# A nanobody against TsaE

The target was the tRNA threonylcarbamoyladenosine biosynthesis protein TsaE from Thermoleophilia bacterium.

Target sequence: MDAAHGSMTLRTLDETAMLGRALAEVLARGDLVLLRGEVGAGKTTLVRAVARGLGIADPIVSPTYLLAQRYQGRHPLLHIDAYRLSGADDEELGLLLDDAPDAVTMVEWPDALSAGLPPAQMAITIEILDSRERLLRFTSRPSRLTDLERHLGDLRDRYVHAAAERGGDT

Starting nanobody, numbered sequentially along the chain: QVQLQESGGGLVQPGGSLRLSCAASGDVDNIYMIGWYRQSPGKQRELVATITSSGSKYHVYSVKGRFTISRENAKNAWYLQMNSLKPEDTGVYYCHAITELAEQSWGQGTQVTVSS

The predicted pose of the binder on its target:
């Protein structure tokens, strides 16, 4: 399967909100989005921004104790925090993902679910550059990333489409 | 898609060593994590060790200190060094790849037999 790559920096909460609105326009029911990054990188903040773009007014909080929370919006949003599911078996994961076909699903800490996840539409890695600035790297199916680029508005100047050059191993 | 081929299995005596190899081809640039799994007769396939693209390693408790997962830097190849082998390590060993989008690929498996 081919994947497309891109990156951008975000410096303010307003910029994160703009990205969330863009994502909300391009994500569809059944899409699985994987969020990677260390504690404090901004994974839940990005989920909140997408939720607002979907018209969800509910407070978005980490579902760590509940493992997952579902919200109603223009598309239903299923928010999963897999941090506590390290080593989870396929049965537990199946229960959490039972509603995924009818929702936009955003999974924080997906590596804990290793072999149990279905293929994702998009993965976003958030790296902390300093106290306010974040570098976001996107890996996605090509059509969704192309669609995202078209919805970035003023953020487009910060978006870098990665050249697909891989000349060797490393 | 990623294709995986294991090698290096065989018959060894208890206390012996083997080195398993996993060669990847296809869309290898998107590999996020490589794992080794094993399946003993009559049991479910179980995780043995993983290594991420950043080099972070994990080994399950039963093999920690005896097995080491590693990556060949200049190649799309990964290894499982198995030392101090025990009869309970007998099984079919599988290489497993997960891409950044959670796509999975499995090898065909290589038999490891530790006979007393």
């Amino acid at each position: 399967m081919d994947a497309a790559h891109g990156s951008m920096t975000l410096r303010t909460l307003d910029e994160t909100a703009m990205l969330g609105r863009a994502l909300a326009e391009v994500l569809a029911r059944g899409d699985l989005v994987l969020l990677r990054g260390e504690v404090g990188a901004g994974k839940t903040t990005l989920v909140r921004a997408v939720a607002r773009g979907l018209g969800i007014a509910d407070p978005i909080v980490s579902p760590t104790y509940l493992l997952a929370q579902r919200y109603q919006g223009r598309h239903p949003l299923l928010h999963i925090d897999a941090y506590r599911l390290s080593g989870a078996d396929d049965e537990e994961l199946g229960l959490l993902l039972d509603d995924a076909p009818d929702a936009v699903t955003m999974v924080e800490w997906p590596d804990a679910l290793s072999a149990g996840l279905p293929p994702a539409q998009m993965a976003i890695t958030i790296e902390i550059l300093d106290s306010r600035e974040r570098l976001l790297r996107f890996t996605s199916r090509p059509s969704r990333l192309t669609d995202l680029e078209r919805h970035l508005g003023d953020l487009r100047d910060r978006y870098v489409h990665a050249a697909a050059e891989r000349g060797g191993d490393t | 898609q990623v294709q995986l081929q294991e090698s290096g299995g065989g018959l060894v005596q208890p206390g012996g060593s083997l080195r398993l190899s996993c060669a990847a081809s296809g869309d290898v640039d998107n590999i996020y994590m490589i794992g080794w799994y094993r399946q003993s007769p009559g049991k479910q396939r179980e995780l043995v060790a993983t290594i991420t693209s950043s080099g972070s390693k994990y080994h399950v408790y039963s093999v920690k200190g005896r097995f080491t997962i590693s990556r060949e830097n200049a190649k799309n190849a990964w290894y499982l060094q198995m030392n101090s082998l025990k009869p309970e390590d007998t099984g079919v060993y599988y290489c497993h790849a997960i891409t950044e989008l959670a796509e999975q690929s499995w090898g065909q498996g290589t038999q490891v037999t530790v006979s007393s």

All structures and changes in binding described here came from prediction, not from experiment.

## CDR2 and the middle of CDR3

The first variant carried Tyr58Asn in the binder's CDR2, where the tyrosine had no lasting contact with the target. The edit was predicted to be neutral, and the starting design remained the running best. Asn58 made no lasting contact either, so the interface had neither gained nor lost anything obvious.

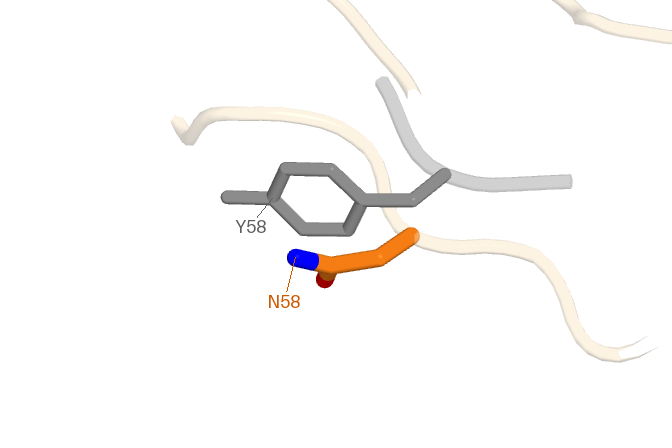
Tyr58Asn, with no target residue near enough to draw; close-ups show the old side chain in gray, the new one in orange and target residues in blue. The close-ups each come from a single predicted structure, whose polar contacts are dashed; the text goes by what most predictions agree on, which may be fewer bonds.

Ala102Ile enlarged a CDR3 side chain that only grazed the target's Leu34, Leu117, Pro118 and Pro119. This variant was expected to be a stronger binder and became the running best. Ile102 settled against the target's Leu34, Ser114, Leu117 and Pro118, although the binder's neighbouring Glu103 lost its packing with Pro119. The branched hydrocarbon probably filled a largely nonpolar recess that alanine's methyl group had left partly empty.

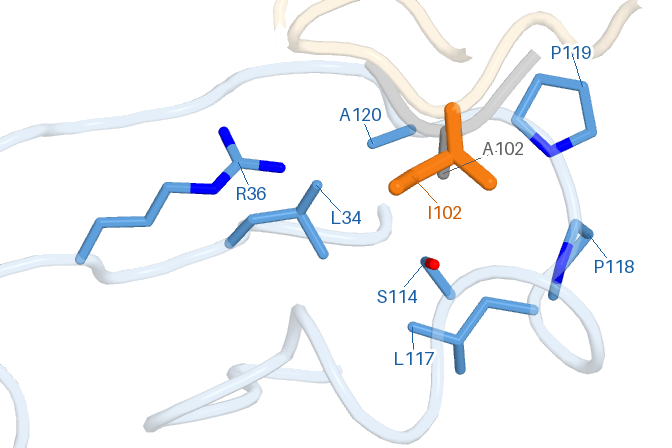
Ala102Ile among the target's Leu34, Ser114, Leu117, Pro118 and Pro119.

Glu100His altered a CDR3 residue that hydrogen-bonded to the target's Arg36 through its backbone, and both hydrogen-bonded to and lay against Thr139. The variant was far inferior by the score and was discarded. No reliable model of the complex emerged. A shorter, more rigid and usually uncharged histidine may have been unable to reproduce glutamate's fit against this strand of the target.

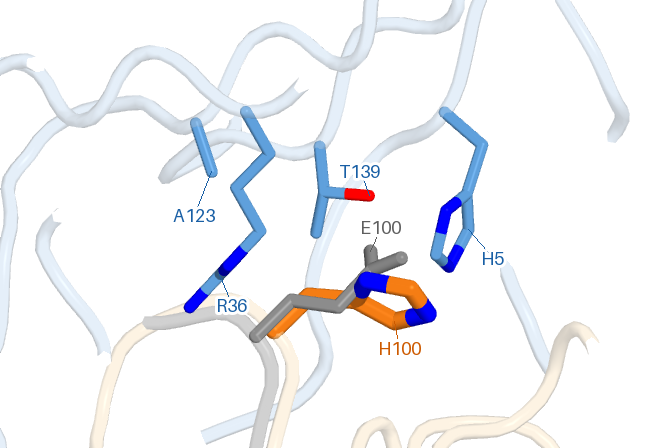
Glu100His near the target's His5, Arg36, Ala123 and Thr139.

## The CDR1 and CDR3 contacts

In CDR1, Tyr32Leu replaced a ring that rested against the target's Arg36 and Asp111, with a hydrogen bond to the aspartate. The edit was predicted to be strongly deleterious, leaving the running best unchanged. The variant could not be placed on the target with confidence. Leucine has neither a flat face to lay against arginine nor a hydroxyl to offer a carboxylate, and either loss could have mattered.

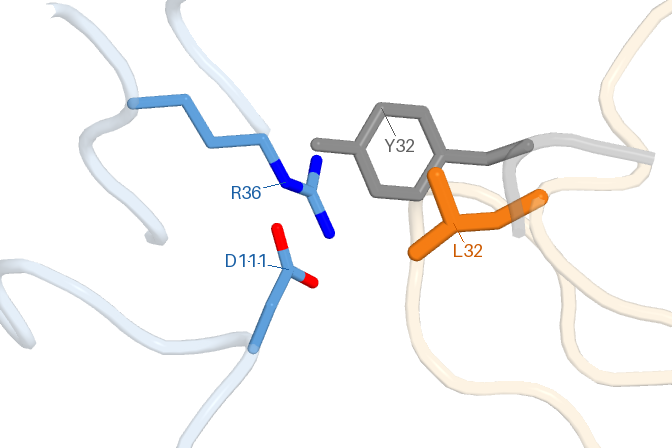
Tyr32Leu beside the target's Arg36 and Asp111.

Glu103Tyr introduced an aromatic ring at a CDR3 position that now only brushed the target's Met1. A much weaker binder was expected, and the variant was set aside. Its binding mode was uncertain, and the slight contact made by the glutamate did not explain so large a penalty.

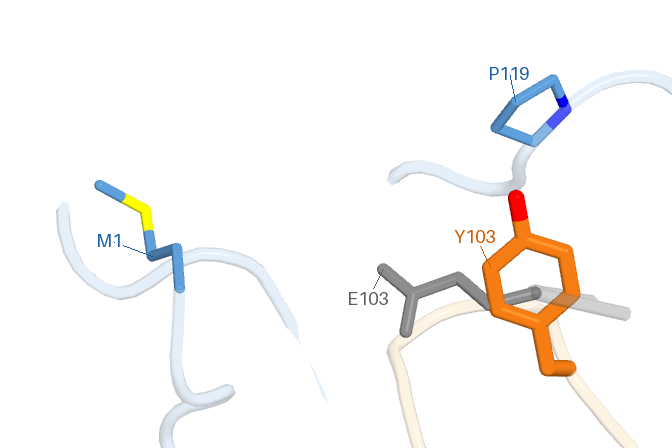
Glu103Tyr near the target's Met1 and Pro119.

Ile102Trp put a still larger side chain where isoleucine nestled against the target's Leu34, Ser114, Leu117 and Pro118. By the score, it was far inferior to the running best, which kept isoleucine. Modelling gave no dependable pose. The recess that had accepted the step up from alanine was probably too small for an indole ring.

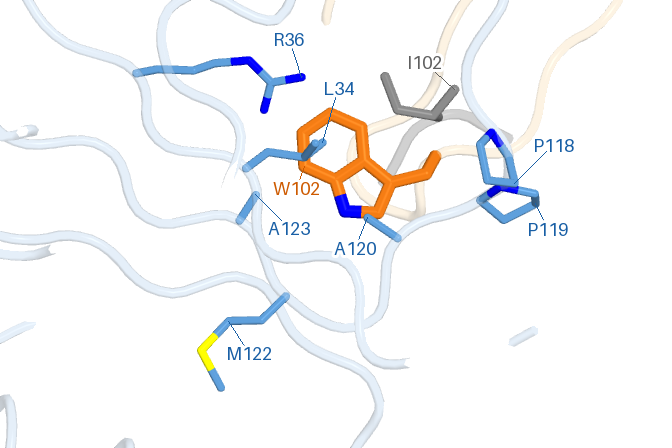
Ile102Trp, laid onto the earlier design's pose, among the target's Leu34, Arg36, Pro118, Pro119 and Met122.

Met33Ala shortened a CDR1 side chain that lay against the target's Asp111. This edit was predicted to be deleterious and was not kept. Ala33 made no persistent contact, and the binder's Gln104 also lost a hydrogen bond to the backbone of the target's Ser114. Methionine may therefore have served both as a contact and as a support for CDR3.

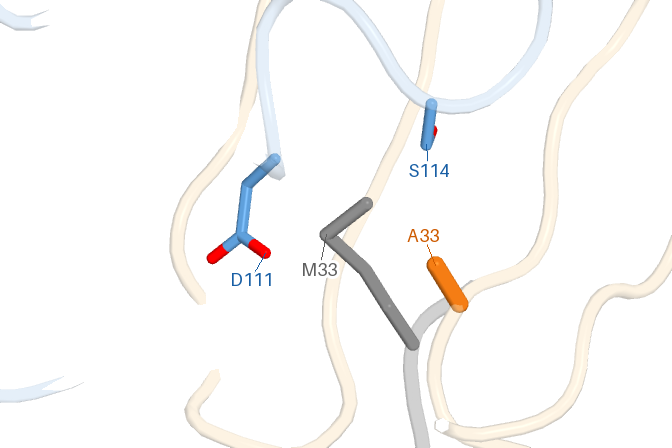
Met33Ala with the target's Asp111 and Ser114.

The next variant combined Tyr32Phe with Ile102Asp. Tyr32 had engaged the target's Arg36 and Asp111, while Ile102 had occupied the recess around Leu34 and Leu117. The pair was expected to give a much weaker binder and was rejected. No convincing complex was obtained. Phenylalanine lacked the hydroxyl for bonding to Asp111, and aspartate brought a charge to a nonpolar site. Both were plausible costs, but their shares could not be separated.

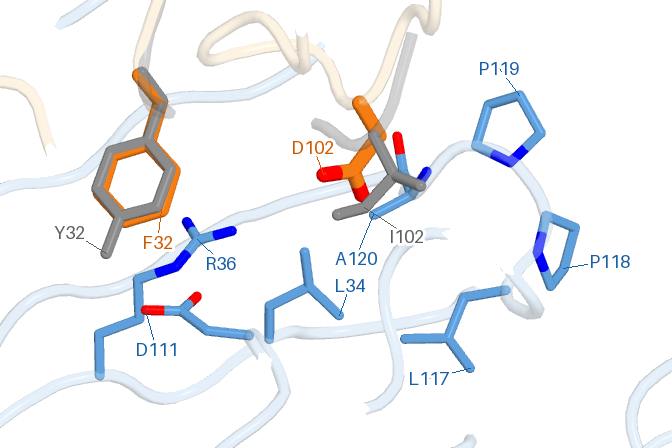
Tyr32Phe and Ile102Asp, laid onto the earlier design's pose, with the target's Leu34, Arg36, Asp111 and Leu117.

## The flanks of CDR3 and the CDR2 surface

Ile98Thr was then paired with Glu103Tyr. In the running best, Ile98 of CDR3 leaned on the target's Ser114, and Glu103 made only glancing contact with Met1. Together the edits were predicted to be beneficial, and both passed into the new running best.

Tyr103 now lay against the target's Met1 and Pro119, good nonpolar partners for an aromatic ring, while Thr98 only skimmed Ser114. The binder's framework residue Trp106 gained contact with the target's Ala115. Meanwhile, Ile102 drew away from Pro118, and Gln104 lost its hydrogen bond to the Ala115 backbone. Because Glu103Tyr alone had fared so poorly, the smaller, more polar threonine may have let the loop settle in a way that accommodated the ring. Ile98Thr was not tested by itself, so the gain belonged to the pair.

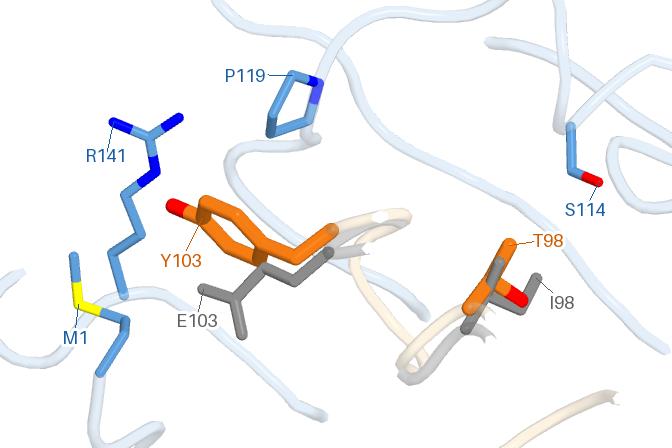
Ile98Thr and Glu103Tyr with the target's Met1, Ser114, Pro119 and Arg141.

Glu100Gln and Tyr103Leu together changed the residue bonded to the target's Arg36 and Thr139 and the ring resting on Met1 and Pro119. The result was far inferior by the score, and neither edit was retained. The model had no trustworthy binding mode. Glutamine kept roughly the shape of glutamate but not its charge, which might matter near Arg36, while leucine gave up the broad aromatic face. Either edit, or both, could have been responsible.

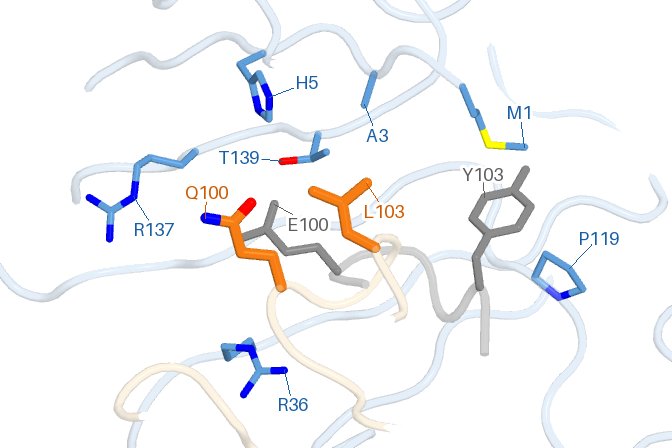
Glu100Gln and Tyr103Leu near the target's Met1, Arg36, Pro119 and Thr139.

Tyr58Asn was tried again on the current running best, in which the CDR2 tyrosine still had no stable contact with the target. This time the variant was expected to be a stronger binder, and it took over as the running best. Asn58 did not engage the target either, so the contacts offered no explanation for the gain or its dependence on the background.

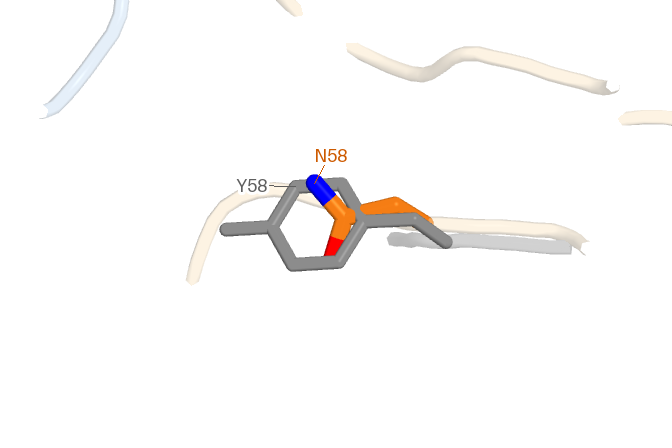
Tyr58Asn, with no target residue close enough to be drawn.

Thr98Val exchanged a hydroxyl for a methyl group on the CDR3 residue that skimmed the target's Ser114. The edit was predicted to be deleterious, so threonine stayed. Val98 actually made fuller contact with Ser114, as isoleucine once had. Since the two side chains are nearly the same size, the comparison suggested that polarity mattered more here than close packing.

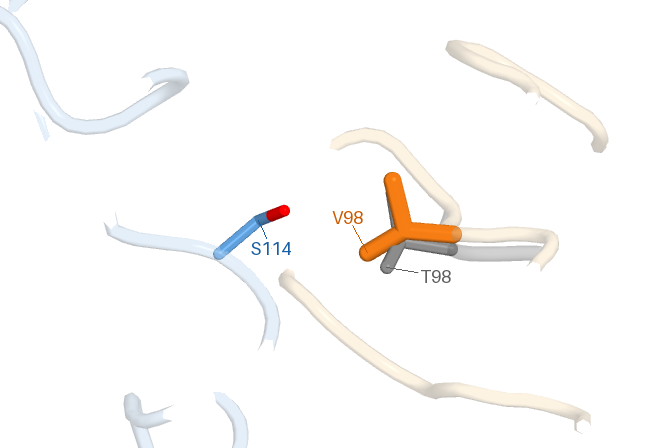
Thr98Val beside the target's Ser114.

## The central contacts and their periphery

Tyr32Trp and Ile102Leu each kept the chemical class of the original residue. Tyr32 had rested on the target's Arg36 and Asp111 and bonded to the latter, and Ile102 had contacted Leu34, Ser114 and Leu117. The variant was expected to be a much weaker binder and was dropped. Both new residues kept the same partners, including the hydrogen bond to Asp111, although the binder's Trp106 lost contact with the target's Ala115. These contacts hardly accounted for the size of the penalty. A bulkier ring or different branching may have disturbed the fit, but neither edit was isolated.

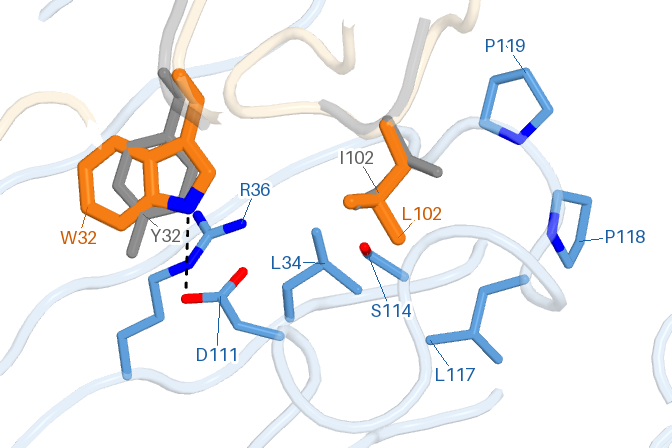
Tyr32Trp and Ile102Leu among the target's Leu34, Arg36, Asp111, Ser114 and Leu117.

Asp27Met was combined with Leu101Met. Asp27, in CDR1, had no regular partner on the target. Leu101, in CDR3, formed a backbone-to-backbone hydrogen bond with the target's Ala120 and fitted against Ala120, Met122, Ala123, Thr139 and Ser140. The variant was inferior by the score, and the running best stood. Met101 preserved the backbone bond but lost packing with Ala120 and Ala123, and the binder's Glu100 no longer lay against Thr139. Met27 reached Gly167 and Gly168 near the target's C terminus. Unbranched methionine may have filled leucine's site less well, though a cost from Asp27Met could not be excluded.

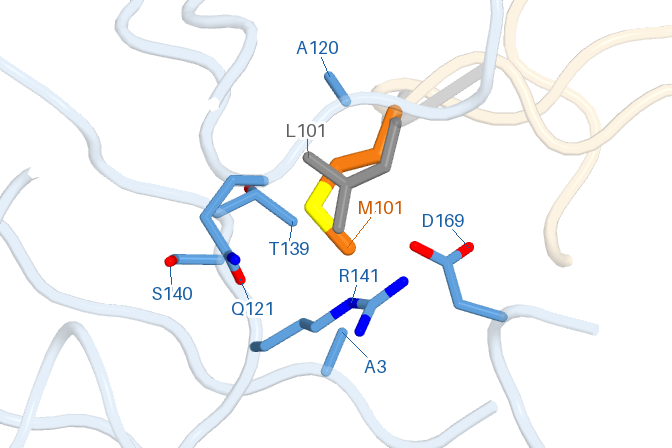
Leu101Met with the target's Ala120, Gln121, Thr139 and Ser140.

Ser54Gly removed a small CDR2 side chain that made no sustained contact with the target. The score was essentially unchanged, and the edit was not adopted. Gly54 also stayed clear of the target, consistent with a position that contributed little to the interface.

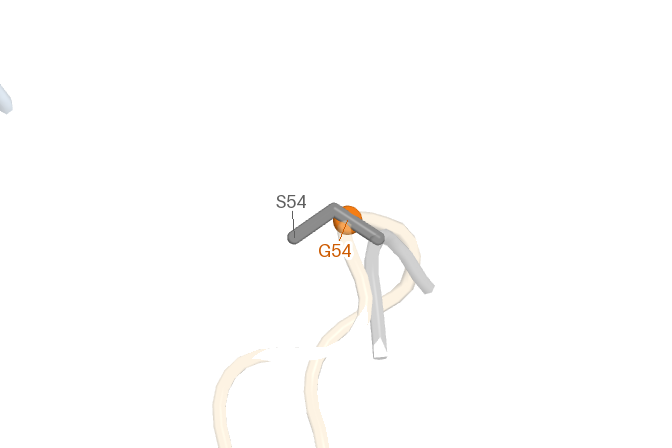
Ser54Gly, with no target residue within drawing distance.

## The assembled interface

The best design overall carried Tyr58Asn, Ile98Thr, Ala102Ile and Glu103Tyr. It was expected to be a much stronger binder than the starting nanobody, although its modelled interface was only moderately confident.

Final sequence: QVQLQESGGGLVQPGGSLRLSCAASGDVDNIYMIGWYRQSPGKQRELVATITSSGSKNHVYSVKGRFTISRENAKNAWYLQMNSLKPEDTGVYYCHATTELIYQSWGQGTQVTVSS

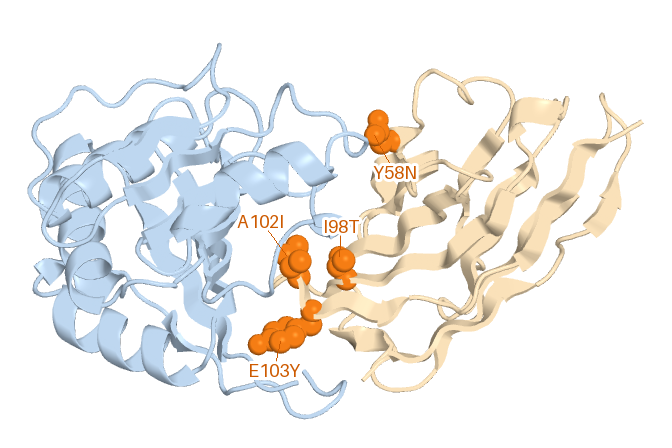
The final complex, with the target in pale blue, the binder in pale orange and the side chains that differ from the start as orange spheres.

The predictions favored an interface carried by binder residues 100 to 104, with support from CDR1. Glutamate was preferred at 100, bonded to the target's Arg36 and Thr139. Leucine suited 101, pairing its backbone with Ala120 and packing toward Met122 and Ala123. Position 102 called for a medium-sized hydrophobic side chain, best met by isoleucine, against Leu34, Ser114 and Leu117. Tyrosine at 103 covered Met1 and Pro119, but was favored only alongside the small, polar Thr98.

The binder's Gln104 bonded to the backbone of the target's Ser114 and Leu117 and joined Tyr37, His96 and Trp106 around the target's Ala115. In CDR1, the models favored tyrosine at 32 against Arg36 and Asp111, with the long Met33 beside it. Asn58 was preferred for no evident structural reason.

The predictions argued against replacing Tyr32 or Glu100, shortening Met33, putting valine at 98, or making 102 as small as alanine or as large as tryptophan. Aspartate or leucine at 102, methionine at 101 and leucine at 103 were also disfavored, though only in combination with other edits.